Q: The target is a DUF4440 domain-containing protein from a Verrucomicrobiota bacterium.

Target sequence: MTGDIVFTEFKIDDLQVRLCGDTGIVVGQGTIRAHEGKQNLLGGKFVWTDTFIKQDGAWKVVASQVTPVLNK

Starting antibody Fv, numbered sequentially along each chain: VH: QVHLQQSGAELLRPGTSVKMSCKASGYDIKLYRMGWTKQRPGHGLEWIGDIFPFINMPNYNEKFKGKATLTADKSSSTAYMQFSSLTSEDSAIYYCARSFWFFAFLYFMDYWGQGTSVTVSS VL: DIILTQDELSNPVTSGESVSISCRSSKSLLDSGGNYYLNWFLQRPGQSPQLLIYLGKYRYSGVSDRFSGSGSGTDFTLEISRVKAEDVGVYYCQQVLEPPYTFGGGTKLEIK

Co-folded model of the target and the binder:
């Protein structure tokens, strides 16, 4: 375990949700910021897609992809 | 600031039902799951289930299927839990808690309501 | 269901000392990506639970750096340095690998 990691921001900013039967897709936008000591580890906006299926009465994520949003 | 306000204490007879509420403010309720837990005096915490209000889609702990019904009303920013066929074992404090979820693996319950005390007696 | 076991602390703790609280899982909570699917909470007397640590080791926003989490696949530790009166309460671990997201039985911290 290297130094203490501190997350200073966790926020879901928006979601888009599509359902088709026992399959669902969530596309989200969020903000995550973290540092370890004085060094920034992770910061900024992210978009992600989670694919859910309903199995045995419960919704489970079966695929997930995350992409950082780069400032231009 | 995020705040979860739960409905007041309930004193109920066995065999009846109760519907308790959890009103959210300071964030958009449809963007997060709302979890529910049970805590009996002198006992630990039990996860009952959660609901994703965006699509009003609950997930239940199998132990509570048929006992608990989770719903949400996005327009009033309120989540609900109904218990049916009450017994003395249902006497507990019930908490709602916002569940942060991000990617497939980042799940935590970060903001909790103050709890609703339910007492079931004859 | 995944069972989490928490041991009792044998005696009240002296203010200013450090304490370790353990949590053992019946199933490994470590995935192939190196994540620990375990969270830690404090419930102070008469209050709601408060999130302290998620993914086994990350402090939630606003949580004192006196708290740190560590672990391996089935064995997890919450360390509290320089214990203060405000740390009194019951500490719970929770697994979030798979539903139902079960809690440990709790570990009560008291100060003498």
């Amino acid at each position: 375990m290297t130094g203490d990691i501190v997350f200073t921001e966790f926020k879901i900013d928006d979601l888009q949700v599509r359902l088709c039967g026992d399959t669902g897709i969530v596309v989200g936008q969020g903000t995550i910021r973290a540092h370890e000591g004085k060094q920034n580890l992770l910061g900024g906006k992210f978009v992600w897609t989670d694919t859910f299926i309903k199995q045995d009465g419960a919704w489970k994520v079966v695929a997930s992809q995350v992409t950082p949003v780069l400032n231009k | 600031q995020v705040h979860l306000q739960q409905s007041g204490a309930e004193l109920l007879r066995p065999g009846t039902s109760v519907k308790m509420s959890c009103k959210a403010s300071g964030y958009d309720i449809k963007l997060y799951r709302m979890g529910w837990t049970k805590q009996r005096p002198g006992h630990g915490l039990e996860w009952i289930g959660d609901i994703f209000p965006f699509i009003n889609m609950p997930n239940y702990n199998e132990k509570f299927k048929g006992k608990a019904t989770l719903t949400a009303d996005k327009s009033s920013s309120t989540a609900y839990m109904q218990f049916s066929s009450l017994t003395s074992e249902d006497s507990a404090i019930y908490y709602c808690a916002r569940s942060f979820w991000f990617f497939a693996f980042l799940y935590f319950m970060d903001y909790w309501g103050q709890g609703t005390s339910v007492t079931v007696s004859s | 269901d995944i069972i989490l076991t928490q041991d009792e602390l044998s005696n009240p703790v002296t203010s200013g000392e450090s304490v370790s609280i353990s949590c053992r899982s019946s199933k490994s909570l470590l995935d192939s990506g190196g994540n620990y699917y375990l969270n830690w909470f404090l419930q102070r007397p008469g209050q709601s639970p408060q999130l302290l640590i998620y993914l086994g080791k990350y402090r939630y926003s606003g949580v004192s750096d006196r708290f740190s989490g560590s672990g391996s696949g089935t064995d997890f530790t919450l360390e509290i340095s320089r214990v203060k009166a405000e740390d009194v309460g019951v500490y719970y671990c929770q697994q979030v690998l798979e539903p139902p997201y079960t809690f440990g039985g709790g570990t009560k911290l008291e100060i003498k």

A: All structures and outcomes here are computed, and none has been tested experimentally.

Q: What does heavy F100->L + light R59->K do?

A: The ranking hardly moves, so the starting design stays. Leucine still touches target F10 but loses I12, and lysine gives up arginine's salt bridge to target D4. Heavy F102 now reaches target F10, perhaps compensating.

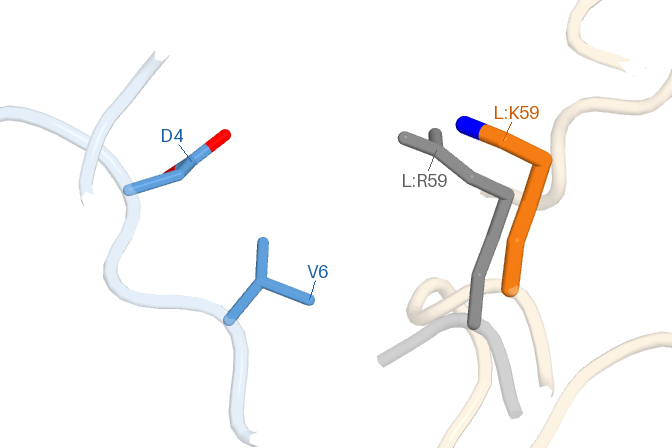
Light R59->K near target D4 and V6, with the old side chain gray, the new orange and the target blue. The close-ups each come from a single predicted structure, whose polar contacts are dashed; a bond that most other predictions lack is treated as absent in the text.

Q: And heavy F103->A, in CDR-H3?

A: It comes out level and is not kept. Alanine retains target W48 but loses V66, which heavy F102 picks up along with target F46. The ring at heavy 103 seems dispensable when its neighbor can cover for it.

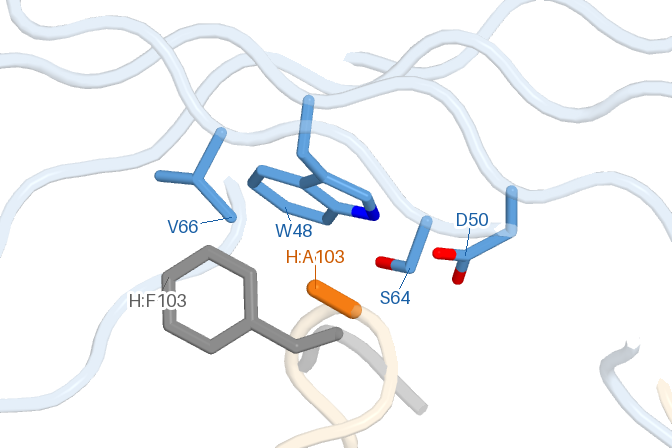
Heavy F103->A with target W48, D50, S64 and V66.

Q: How does heavy L31->I + heavy F52->I + heavy F103->S fare?

A: It ranks far worse, with no reliable placement on the target. Heavy L31 lay against target I12, D14 and L15, heavy F52 against L15 and V17, and heavy F103 against W48 and V66. Isoleucine's early branching may fit poorly, and serine offers little hydrophobic surface, but the effects cannot be separated.

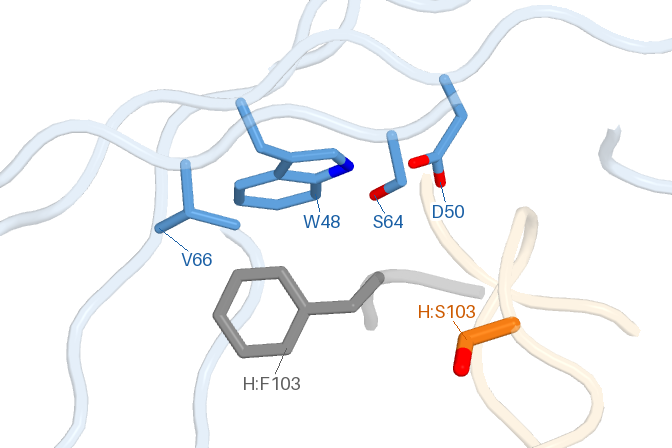
Heavy F103->S, laid onto the earlier pose, near target W48 and V66.

Q: What about heavy F100->M + heavy F103->M + heavy L106->V?

A: This is a poorer predicted binder, and its pose is uncertain. The original residues covered target F10, I12, W48 and V66. All the replacements are hydrophobic, so shape and reach may matter as well.

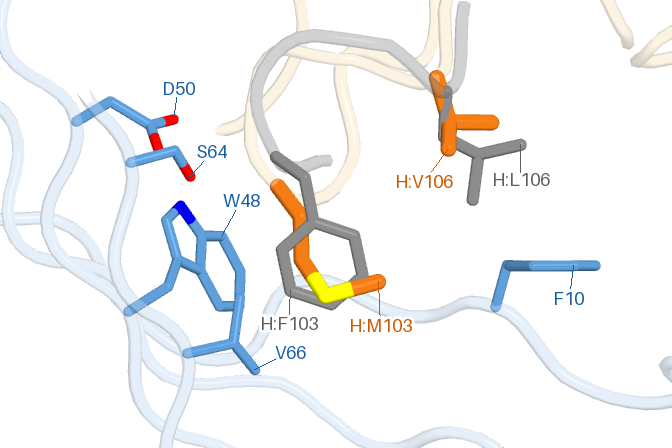
Heavy F103->M + heavy L106->V near target F10, W48 and V66.

Q: And heavy N59->T + light Y54->K?

A: It comes out behind in the prediction, without a dependable pose. Heavy N59 hydrogen-bonded to the backbone of target W59, while light Y54, a framework residue, met target F7 and F10. Putting a charge beside those rings could be costly, though threonine may contribute.

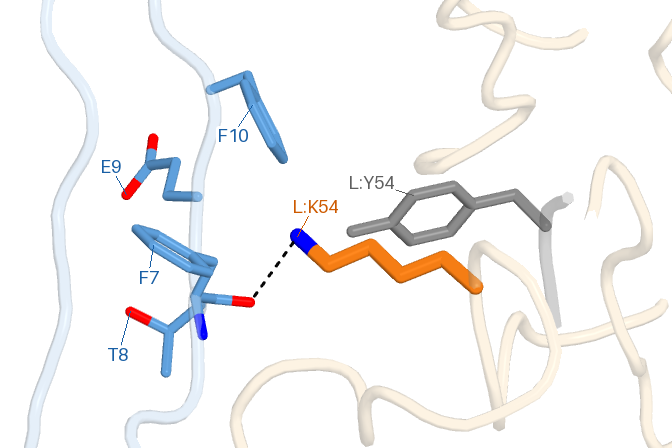
Light Y54->K beside target F7 and F10.

Q: What comes of heavy F102->H + light Y58->N?

A: The pair ranks worse and cannot be placed with confidence. Heavy F102 touched target W48, and light Y58 covered target I5 and F7. Both replacements are more polar, which may weaken either hydrophobic patch.

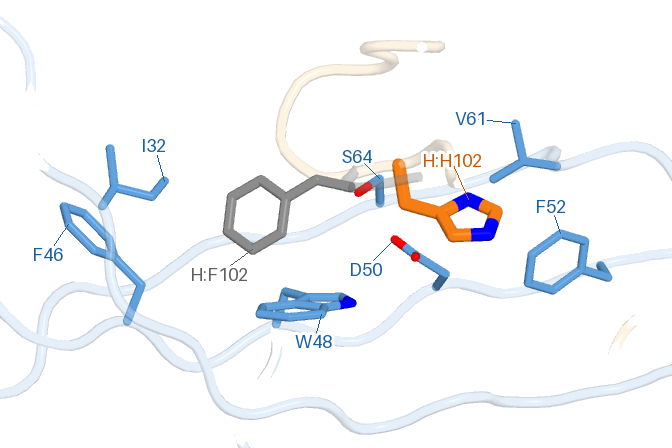
Heavy F102->H near target I32, F46 and W48.

Q: What does heavy F54->Q do in CDR-H2?

A: It makes no clear difference and is set aside. The ring's packing against target L15 and V17 gives way to a hydrogen bond with the L15 backbone. Heavy A104 gains a backbone hydrogen bond to target D50, while the bond to target W59 and the salt bridge to target D4 vanish. The exchanges appear to balance.

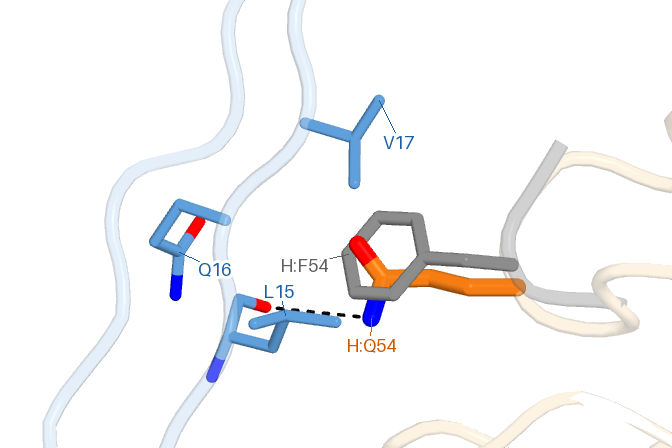
Heavy F54->Q beside target L15, Q16 and V17.

Q: And heavy L31->E, in CDR-H1?

A: This is a far poorer predicted binder, with no trustworthy pose. Leucine sat among target I12, D14 and L15. Glutamate probably suffers both from burying a charge and from repulsion by target D13 and D14.

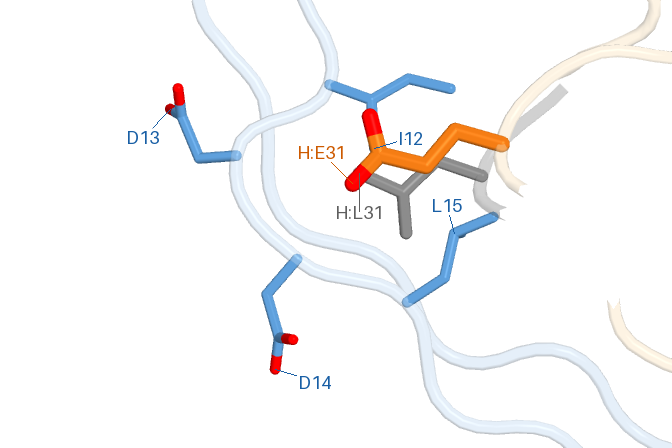
Heavy L31->E with target I12, D13, D14 and L15.

Q: How about heavy F52->E + heavy F102->H + heavy F103->Y?

A: It falls far behind in the prediction, and its position is unresolved. The phenylalanines contacted target L15, V17, W48 and V66. Glutamate facing the first two is a plausible cause, but no trial tests it alone.

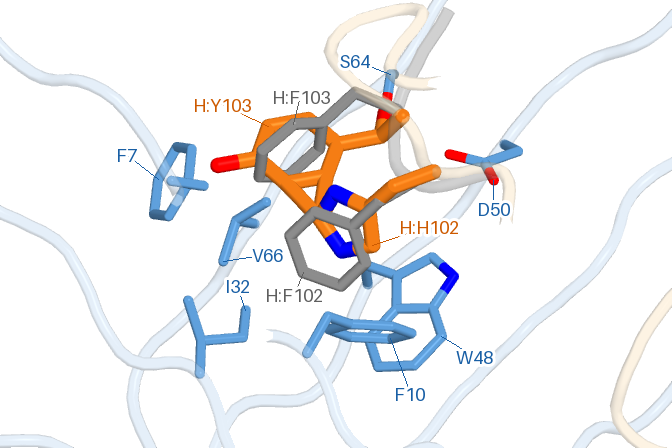
Heavy F102->H + heavy F103->Y near target W48, D50 and V66.

Q: What happens with heavy Y32->Q + heavy A104->G + heavy F108->L?

A: It ranks worse, with the pose in doubt. Heavy Y32 both rested on target I12 and hydrogen-bonded to its backbone, heavy A104 touched target V61, and heavy F108 met target F10. Losing the rings may thin the packing, and glycine may loosen the loop.

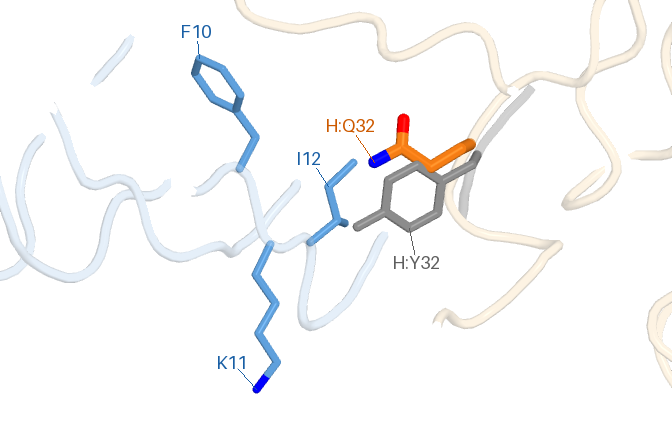
Heavy Y32->Q near target F10, K11 and I12.

Q: And heavy Y32->V by itself?

A: Valine comes out behind in the prediction and yields no firm pose. It is short and has no hydroxyl, which suggests that tyrosine's reach or its hydrogen bond to target I12 matters.

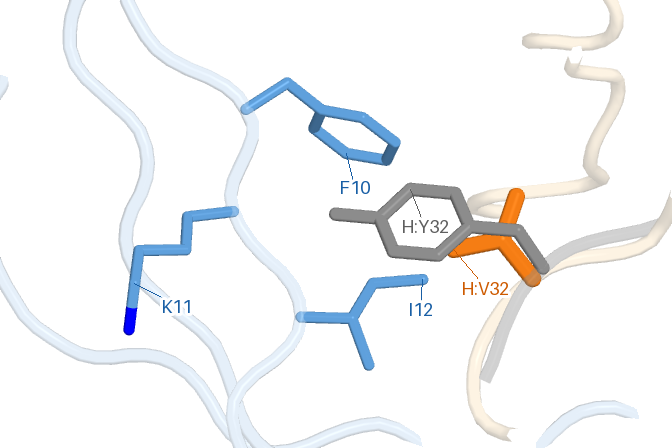
Heavy Y32->V near target F10, K11 and I12.

Q: What about heavy F100->Y + heavy F102->K + light Y54->F?

A: It ranks about the same, leaving the start as the best design so far. Heavy Y100 keeps target F10 but not I12, and light F54 keeps target F7 but not F10. Lysine leaves target W48 and only grazes D50 and S64. Heavy W101 takes over target W48, which may explain the tolerance.

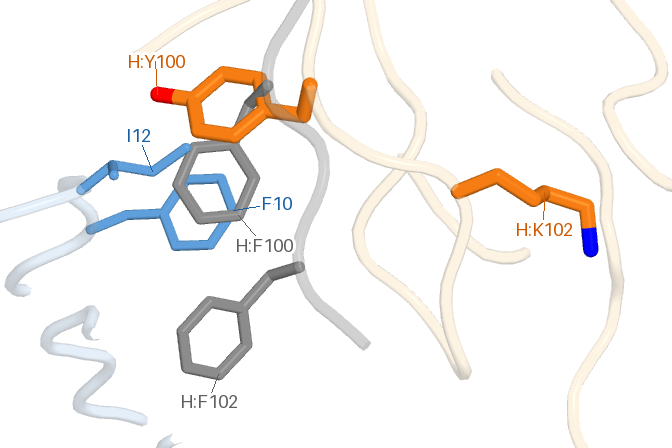
Heavy F100->Y + heavy F102->K near target F10 and I12, with the old binder laid onto the new pose.

Q: How does heavy F52->L + heavy F102->M + heavy F103->A do?

A: It is a better predicted binder and becomes the best design so far. Where heavy F102 met just target W48, flexible methionine spreads across I32, F46, W48 and V66. Alanine retains target W48, and leucine keeps target L15 while releasing V17. Heavy W101 shifts from target F52 to I12, and heavy N59 loses its hydrogen bond. Alanine alone was neutral, so methionine's wider coverage is an appealing explanation, though not isolated.

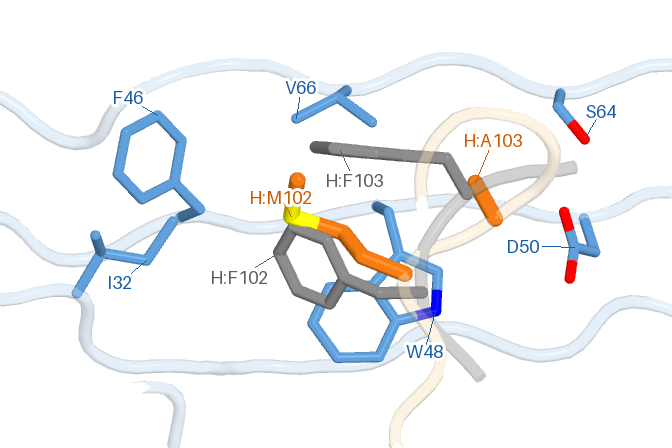
Heavy F102->M + heavy F103->A with target I32, F46, W48 and V66.

Q: On that design, what does heavy I29->F do?

A: It ranks better and is carried forward. Neither residue makes steady contact with the target, so contacts do not explain this. Phenylalanine might support the shape of CDR-H1 from within.

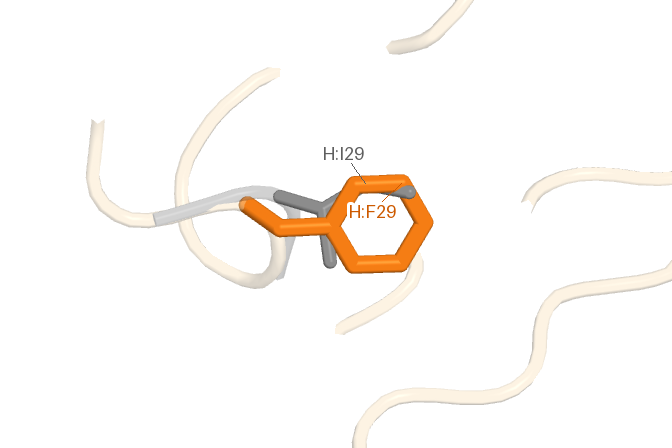
Heavy I29->F, with no target residue close enough to draw.

Q: And adding light Y54->F + light R59->P?

A: The pair comes out ahead in the prediction, and both changes are kept. Phenylalanine lies against target F7 and F10, as tyrosine did. Proline forfeits the salt bridge to target D4, but light Y60 now reaches target F10. Proline may stiffen CDR-L2 in a useful shape, although the changes share the credit.

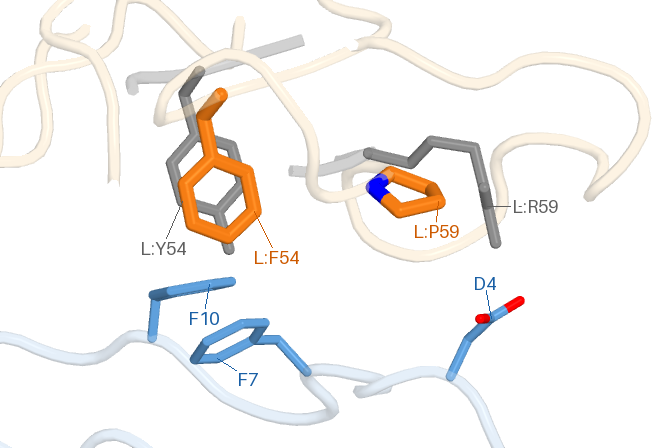
Light Y54->F + light R59->P with target D4, F7 and F10.

Q: What does heavy K30->T + heavy L31->Y + heavy F100->L give?

A: It ranks far worse than the best design so far and is dropped. Threonine, like lysine, only brushes target L15. Tyrosine keeps leucine's contacts and adds a hydrogen bond to target D14. However, heavy L100 holds only target F10, losing K11, I12 and I32, while heavy W101 leaves target I12, L15 and W48 for F52. That lost packing may outweigh the new bond, but heavy F100->L was tolerated earlier, so tyrosine's bulk could also be responsible.

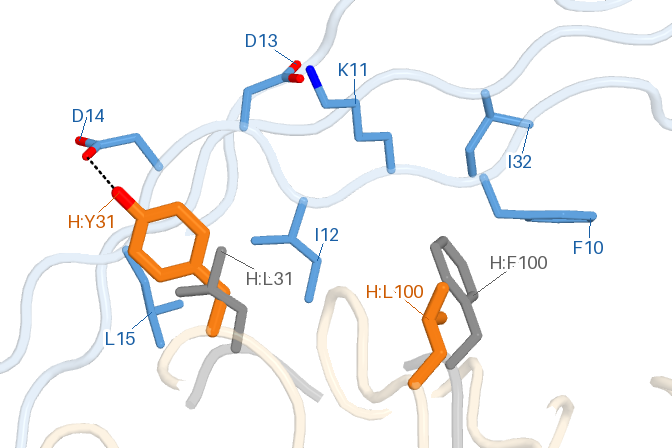
Heavy L31->Y + heavy F100->L along target F10 to L15, with I32 nearby.

Q: Which design is best overall?

A: The one carrying heavy I29->F + heavy F52->L + heavy F102->M + heavy F103->A + light Y54->F + light R59->P. It ranks far better than the start, and its predicted interface is moderately confident.

Final sequence: VH: QVHLQQSGAELLRPGTSVKMSCKASGYDFKLYRMGWTKQRPGHGLEWIGDILPFINMPNYNEKFKGKATLTADKSSSTAYMQFSSLTSEDSAIYYCARSFWMAAFLYFMDYWGQGTSVTVSS VL: DIILTQDELSNPVTSGESVSISCRSSKSLLDSGGNYYLNWFLQRPGQSPQLLIFLGKYPYSGVSDRFSGSGSGTDFTLEISRVKAEDVGVYYCQQVLEPPYTFGGGTKLEIK

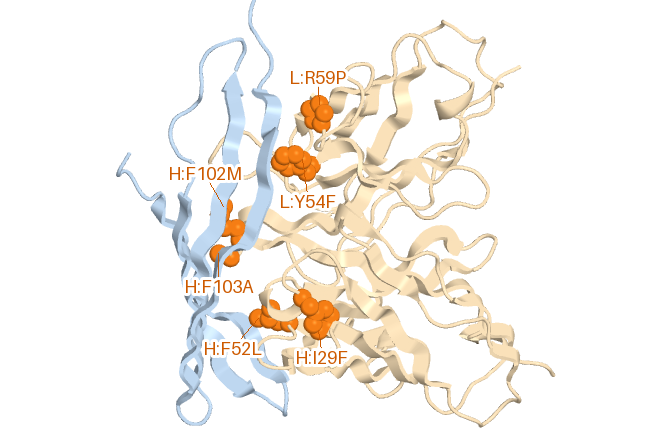
The final complex, with the target pale blue, the binder pale orange and changed side chains as orange spheres.

Q: What does this target want from a binder?

A: The predictions favor hydrophobic coverage of its strands. In CDR-H1, that means leucine at heavy 31 beside target I12 to L15 and tyrosine at heavy 32 bonding to the target I12 backbone, supported by phenylalanine at heavy 29. Heavy L52, F54 and I55 cover target L15 and V17, though heavy 54 tolerates glutamine.

In CDR-H3, the favored arrangement has aromatic heavy F100 and W101 over target I12, flexible heavy M102 among target I32, F46, W48 and V66, and heavy F105 along target S64 to V66. Heavy 103 can be small. Rings at heavy 108 and light 54, 58 and 60 cover target F7 and F10.

The salt bridge to target D4 appears expendable. The clearest things to avoid are an acid at heavy 31 and a short side chain at heavy 32. Combinations that put charges at heavy 52 or light 54, or asparagine at light 58, are also disfavored, though the individual causes are less certain.